The target is the Stage 0 sporulation protein A homolog from Clostridia: MEIIICDDNLSERSLMVDYILKWASEKHLEIQINTCKDWMELAAALEGREWDIVIVSLDGVRGLDTASSAQPLSRRLIWISDLDFGVQAYRMCVSYFFMKPVSCQKMQRALECALKGQGTT

The starting binder is a 125-residue nanobody (VHH): QVQLQESGGGLVQAGGSLRLSCAASGGTISDYNMGWFRQAPGKEREFVAASSGDVGKTYYADSVRGRFTISRDNAKNTVYLEMNSLKPEDTAVYYCAALDPNIYRFRRPSAFDFWGQGTQVTVSS

This is the structural model for those sequences.
């Protein structure tokens, strides 16, 4: 399973990596997680290969712009924001949207819902 | 381009301790996820331990958890593997490896870009 996280907050990104690794271990899933910091790096990764899950966790309007650009290039997009973009996430048909702060439970829920093909909540 | 050189291997009795060193040159260890792997004769190279380049988080194989400790000395540009309570099944060639800090696939040798030449550890019963 191949996951990419776009987040410029190093501490937050490290926590997300840990939560995903713990979830994958509990599910007995072989996993690779890549990280990047902005749209330019994310776009390059999306052109280079397919990802099972794309996570955009950039704050504010940069997050909206990045999620909007990534959605048509992604099998499953999880969008995490400091702002309530729930209506935008619904209209964009992202696989899952939730507001920060990131927690282990929120991350696990998002992963499970995105893999089952459920929409945003 | 980072180049890695392991040292500190040798012969040790069961229950003993050993510290491996991995000196890096041509690059800085803080720019990499760093890992230790081992290969026993006739077996595949297997994951032992890793340290992330971003926040220094550590990861261990279940078979070594609580006995082995990975650490870094950024001033010496060196990664260590402290091995305690050694068992005959720990006998292997130990390899240091480096991986892009943005890639979290520590358990697979194929994910690592740079490798040392290995150091032999032999644990007698």
């Amino acid at each position: 399973m191949e996951i990419i996280i776009c987040d410029d907050n190093l501490s937050e990104r490290s926590l997300m990596v840990d939560y995903i690794l713990k979830w994958a271990s509990e599910k007995h899933l072989e996993i690779q997680i890549n990280t990047c910091k902005d749209w330019m790096e994310l776009a390059a990764a999306l052109e280079g290969r397919e990802w099972d899950i794309v996570i955009v966790s950039l704050d504010g309007v940069r997050g909206l712009d990045t999620a909007s650009s990534a959605q048509p290039l992604s099998r499953r997009l999880i969008w995490i924001s400091d702002l309530d973009f729930g209506v935008q996430a619904y209209r964009m048909c992202v696989s899952y949207f939730f507001m920060k702060p990131v927690s282990c439970q929120k991350m696990q829920r998002a992963l499970e819902c995105a893999l089952k093909g459920q929409g945003t909540t | 381009q980072v180049q890695l050189q392991e040292s500190g291997g040798g012969l040790v009795q069961a229950g003993g301790s050993l510290r491996l060193s991995c000196a890096a040159s041509g690059g800085t260890i803080s720019d990499y996820n760093m890992g230790w792997f081992r290969q026993a004769p006739g077996k595949e190279r297997e994951f032992v331990a890793a340290s992330s380049g971003d926040v220094g988080k550590t990861y261990y194989a279940d078979s070594v958890r609580g006995r082995f400790t990975i650490s870094r000395d950024n001033a010496k540009n060196t990664v260590y593997l402290e091995m305690n309570s050694l068992k005959p099944e720990d006998t292997a060639v130990y390899y240091c490896a480096a991986l892009d800090p943005n890639i979290y696939r520590f358990r697979r040798p194929s994910a690592f870009d740079f490798w040392g030449q290995g150091t032999q550890v032999t644990v007698s019963s």

The site combines a helical stretch of the target (Leu10, Arg13, Ser14, Leu15, Val17, Asp18 and Leu21), a strand running from Ile31 to Thr35, and the adjoining loop residue Glu30. Numbering is sequential along each chain and follows no antibody scheme. No experimental data stand behind the structures or binding outcomes described here; all are computed predictions.

## Round 1: Asp54Glu

Asp54Glu lengthens an acidic side chain in the binder's CDR2. The starting design has no reliably modelled pose, so Asp54 has no assignable contacts. The variant seems, in prediction, to bind more strongly than the start, and it becomes the running best. Glu54 forms a salt bridge with target Arg13, probably because the extra methylene brings the carboxylate within reach.

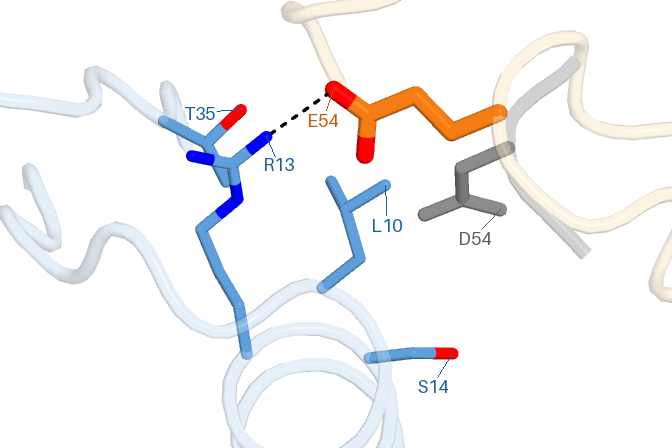
Asp54Glu near target Leu10, Arg13, Ser14 and Thr35, with the old side chain gray, the new one orange and target residues blue. These views use one predicted model apiece and draw its polar contacts as dashes; the description keeps to bonds found in a majority of the models.

## Round 2: Tyr104Phe

Tyr104Phe removes the hydroxyl from a CDR3 residue that lies against target Val17, Ile33 and Thr35 and shares a backbone-to-backbone hydrogen bond with Ile33. Next to the running best, the variant is predicted to bind about equally well, and Tyr104 stays. Phenylalanine keeps all these contacts, which suggests that the hydroxyl adds little.

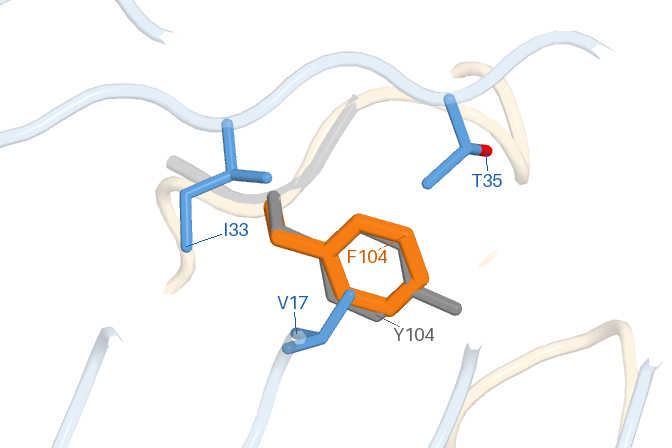
Tyr104Phe beside target Val17, Ile33 and Thr35.

## Round 3: Ile103Met

Ile103Met changes a CDR3 residue that rests on target Gln32. With methionine swapped in, the design ends up a far weaker predicted binder, and the edit is dropped. The variant cannot be placed reliably on the target. Isoleucine's β-branched side chain may favor the extended backbone that pairs with the target strand, a preference that flexible methionine largely lacks.

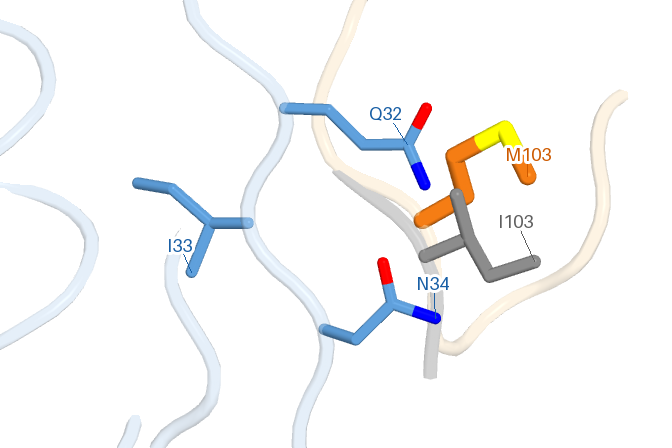
Ile103Met beside target Gln32, Ile33 and Asn34.

## Round 4: Val55Tyr + Ile103Leu + Tyr104Leu

Val55Tyr enlarges a CDR2 residue that touches target Ser14. In CDR3, Ile103Leu alters the side chain on target Gln32, and Tyr104Leu removes the ring lying on Val17, Ile33 and Thr35. Together they sharply reduce predicted binding, and none is kept. No dependable pose remains. Crowding at 55, lost β-branching at 103 or the missing ring at 104 could each contribute, but their effects cannot be separated.

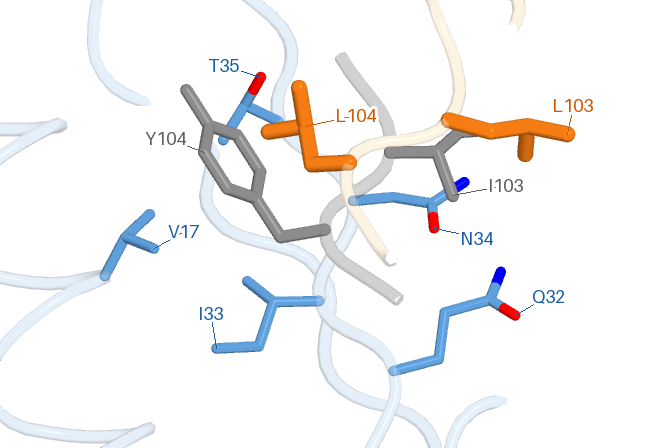
Tyr104Leu + Ile103Leu overlaid on the earlier design's pose, with target Val17 and Gln32 to Thr35.

## Round 5: Tyr59Asn

Tyr59Asn shortens a CDR2 side chain that hydrogen-bonds to target Asp18 and leans on Leu21. We would expect this variant to bind much more weakly than the running best, so Tyr59 stays. Its placement is uncertain. Asparagine can donate a hydrogen bond, but it is probably too short to reach Asp18 and offers little surface to cover Leu21.

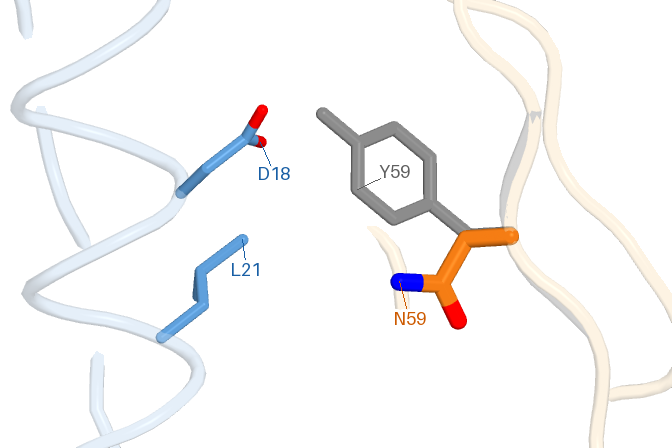
Tyr59Asn overlaid on the earlier design's pose, with target Asp18 and Leu21.

## Round 6: Glu54Met

Glu54Met replaces the binder's salt-bridge partner for target Arg13 with a neutral side chain of similar length. It seems from the prediction that the variant binds far less strongly than the running best, and it is discarded. No clear binding mode emerges. Length alone appears insufficient here, which points to a role for the negative charge.

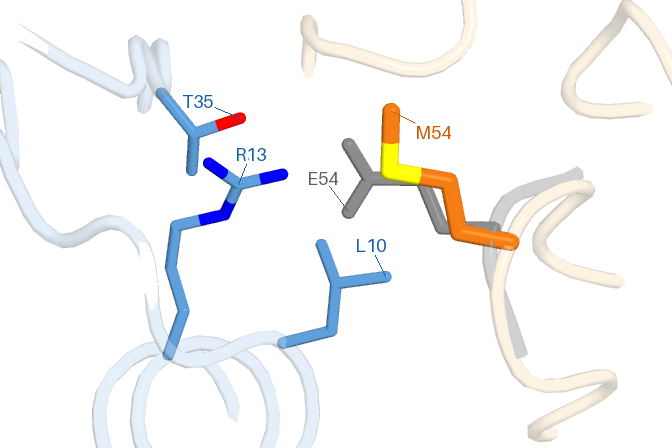
Glu54Met near target Leu10, Arg13 and Thr35.

## Round 7: Tyr104Gly

Tyr104Gly removes the whole CDR3 side chain that covers target Val17, Ile33 and Thr35. Next to the running best, the variant is predicted to bind far worse, and Tyr104 is retained. There is no trustworthy pose to inspect. Glycine could still form the backbone hydrogen bond to Ile33, so the likely costs are lost ring packing and a floppier loop.

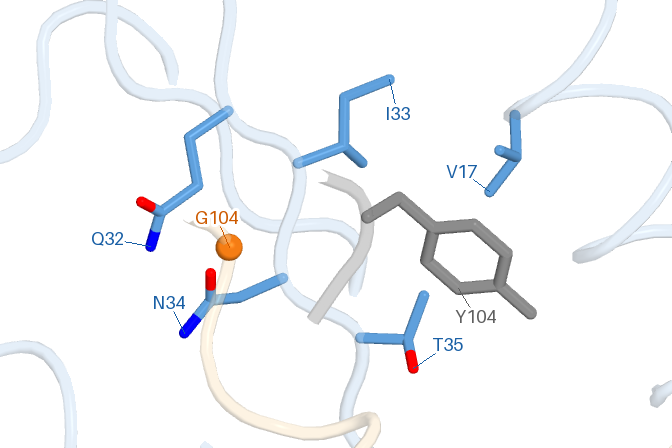
Tyr104Gly overlaid on the earlier design's pose, with target Val17 and Gln32 to Thr35.

## Round 8: Glu54Leu

Glu54Leu puts a branched hydrocarbon in place of the CDR2 carboxylate that pairs with target Arg13. With leucine swapped in, the design ends up a much weaker predicted binder and is set aside. Its position on the target is unresolved. Leucine cannot form the salt bridge, and its hydrophobic surface apparently does not compensate.

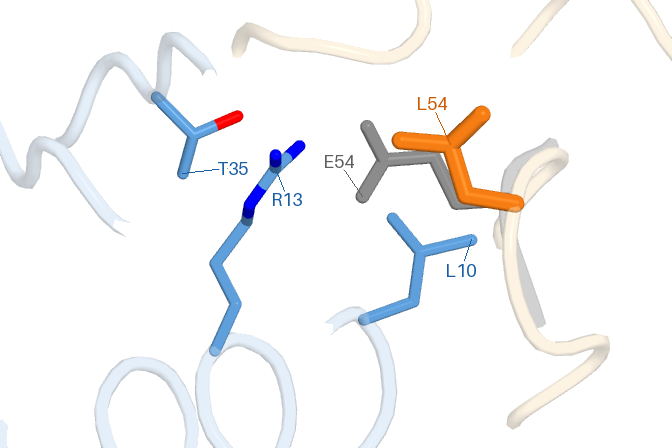
Glu54Leu near target Leu10, Arg13 and Thr35.

## Round 9: Glu54Trp

Glu54Trp exchanges the same partner of target Arg13 for a large aromatic residue. The edit greatly reduces predicted binding, and Glu54 stays. Again no reliable pose is found. Tryptophan can stack against arginine, but here it seems a poor substitute for an opposite charge, and its bulk may add a further penalty.

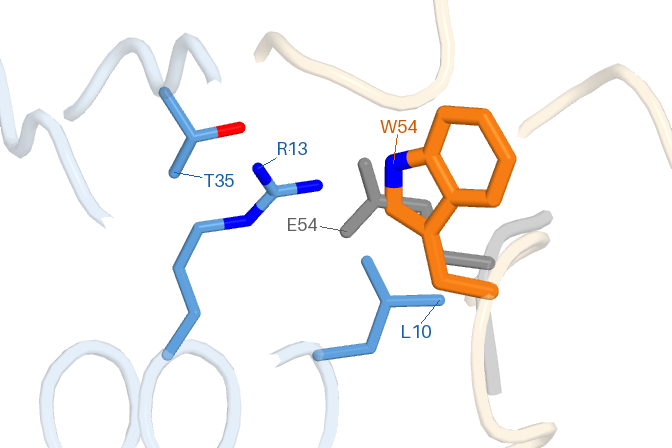
Glu54Trp near target Leu10, Arg13 and Thr35.

## Round 10: Lys57Arg + Asn102Arg + Arg105Asn

Lys57Arg changes a CDR2 residue that lies against target Asp18 and forms a salt bridge with it. In CDR3, Asn102Arg replaces a residue that touches target Thr35 and hydrogen-bonds to it, including backbone to backbone. Arg105Asn shortens one that pairs with target Glu30 and both contacts and hydrogen-bonds to Gln32. We would expect this variant to bind more strongly than the running best, and all three edits are carried forward.

Arg57 keeps the Asp18 contacts and adds a hydrogen bond to target Ser14. Arg102 retains only the backbone pairing with Thr35, while Asn105 keeps the Gln32 contacts without the Glu30 salt bridge. The broad guanidinium group of Arg57 may account for the gain by spanning neighboring helical turns, but no variant isolates that edit.

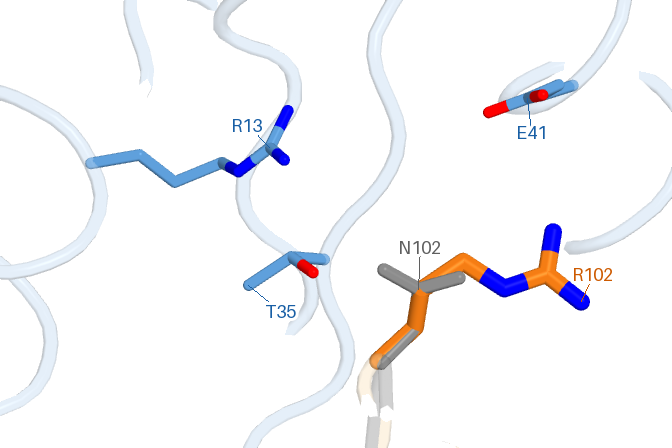
Asn102Arg near target Arg13, Thr35 and Glu41.

## Round 11: Glu54Asp + Tyr59Arg + Ile103Arg

Glu54Asp shortens the binder residue that pairs with target Arg13 and now also touches Leu10. Tyr59Arg replaces the tyrosine at target Asp18 and Leu21, and Ile103Arg the isoleucine at Gln32. The modelled variant seems to bind far less strongly than the running best, and the edits are dropped. Its pose is too uncertain to assign contacts. Other edits at 59 and 103, like aspartate at 54, have already fared poorly, so any or all could be responsible.

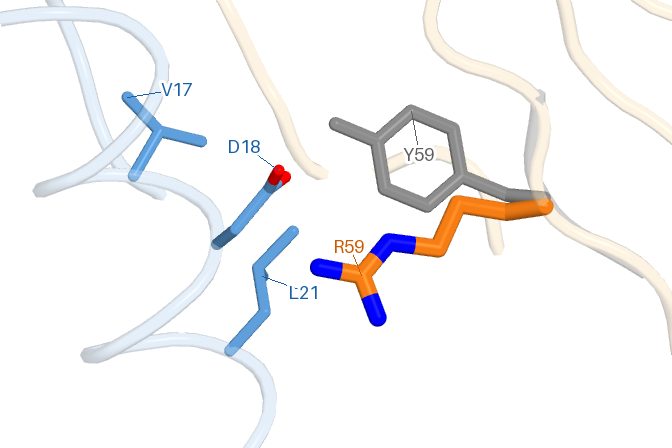
Tyr59Arg overlaid on the earlier design's pose, with target Val17, Asp18 and Leu21.

## Round 12: Pro101Val

Pro101Val alters a CDR3 residue with no persistent target contact. Next to the running best, the variant is predicted to bind better, and Val101 is adopted. Valine makes no consistent contact either, so contacts do not explain the gain. Releasing proline's backbone constraint may help the following residues align with the target strand.

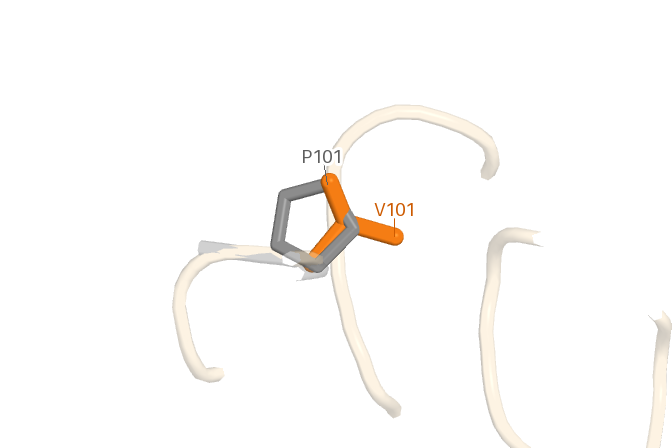
Pro101Val, with no target residue close enough to be drawn.

## Round 13: Ser52Thr

Ser52Thr adds a methyl group to a CDR2 residue that has no regular partner on the target. With threonine swapped in, the design ends up a stronger predicted binder and becomes the running best. Thr52 also lacks a lasting target contact, leaving the gain unexplained. One possibility is that it steadies the loop facing the helix.

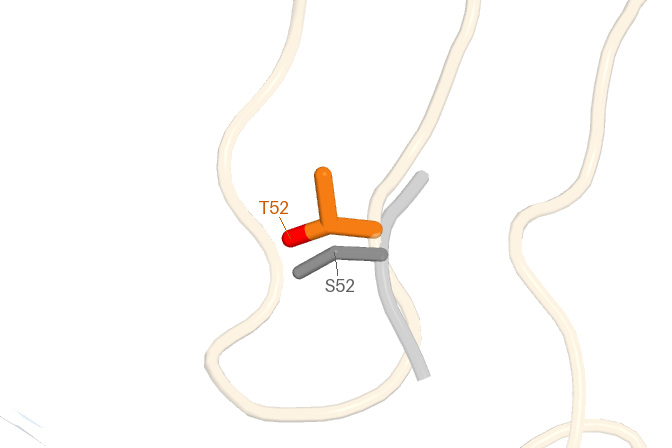
Ser52Thr, with no target residue near enough to show.

## Round 14: Glu54Tyr

Glu54Tyr places a phenol at the CDR2 position that touches target Leu10 and pairs with Arg13. The edit strongly reduces predicted binding and is not kept. Tyr54 still touches Leu10, but the salt bridge disappears. Binder Val55 also loses its Leu10 contact and Arg57 its hydrogen bond to Ser14, although Arg102 gains a backbone hydrogen bond to target Thr35. The charge pair probably helps seat the rest of CDR2.

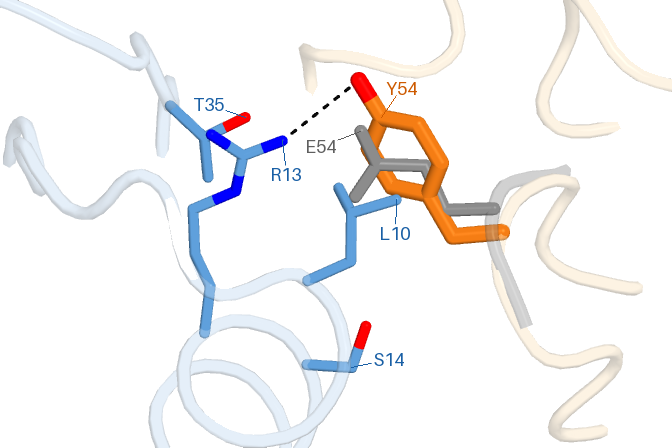
Glu54Tyr near target Leu10, Arg13, Ser14 and Thr35.

## Round 15: Asn105Leu

Asn105Leu substitutes a similarly sized nonpolar side chain for the CDR3 amide that rests on target Gln32 and hydrogen-bonds to it. We would expect binding to be far weaker than the running best's, so Asn105 stays. Leucine keeps the packing but loses the hydrogen bond. Since arginine and asparagine both support that bond, a polar partner for Gln32 appears important.

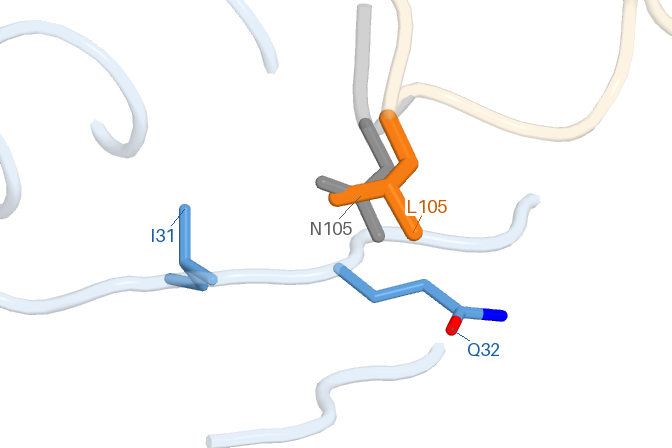
Asn105Leu beside target Ile31 and Gln32.

## The final design

The overall best comes from round 13 and is predicted to bind far more strongly than the start, with a confidently modelled interface. It carries Ser52Thr + Asp54Glu + Lys57Arg + Pro101Val + Asn102Arg + Arg105Asn.

Its sequence is: QVQLQESGGGLVQAGGSLRLSCAASGGTISDYNMGWFRQAPGKEREFVAASTGEVGRTYYADSVRGRFTISRDNAKNTVYLEMNSLKPEDTAVYYCAALDVRIYNFRRPSAFDFWGQGTQVTVSS

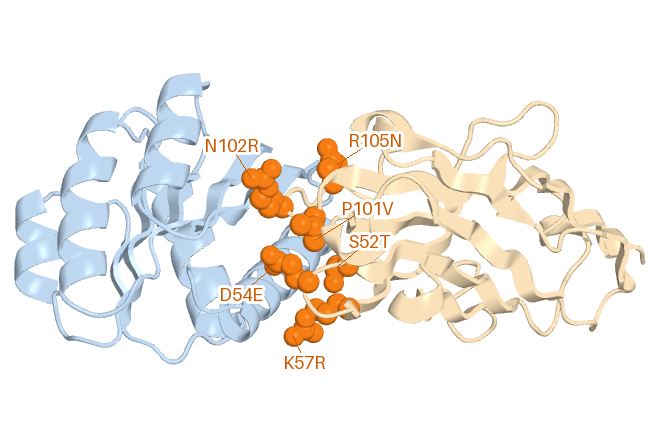
The final complex, with the target pale blue, the binder pale orange and side chains that differ from the start as orange spheres.

## What this target wants

The predictions favor a binder that holds the helix with CDR2 and pairs with the strand through CDR3. In CDR2, the clearest preference is glutamate at 54, apparently for both its charge and its reach toward target Arg13. Tyrosine suits 59, hydrogen-bonding to target Asp18 while covering Leu21. Binder Arg57 engages Ser14 and Asp18, and Val55 lies on Leu10 and Ser14, though neither position is tested alone.

In CDR3, the backbones of binder residues 102 and 104 pair with target Thr35 and Ile33. The favored side chains are β-branched isoleucine at 103, an aromatic ring at 104 (tyrosine or phenylalanine), and a hydrogen-bonding group at 105 for target Gln32. Binder Phe106 against Leu21 and Arg108 in a salt bridge with Glu30 complete the modelled interface, both untested by edits. Thr52 and Val101 are also favored, presumably for indirect effects on loop shape.

The predictions argue against shortening or neutralizing Glu54, shrinking Tyr59, putting methionine at 103, stripping the ring from 104, or making 105 nonpolar.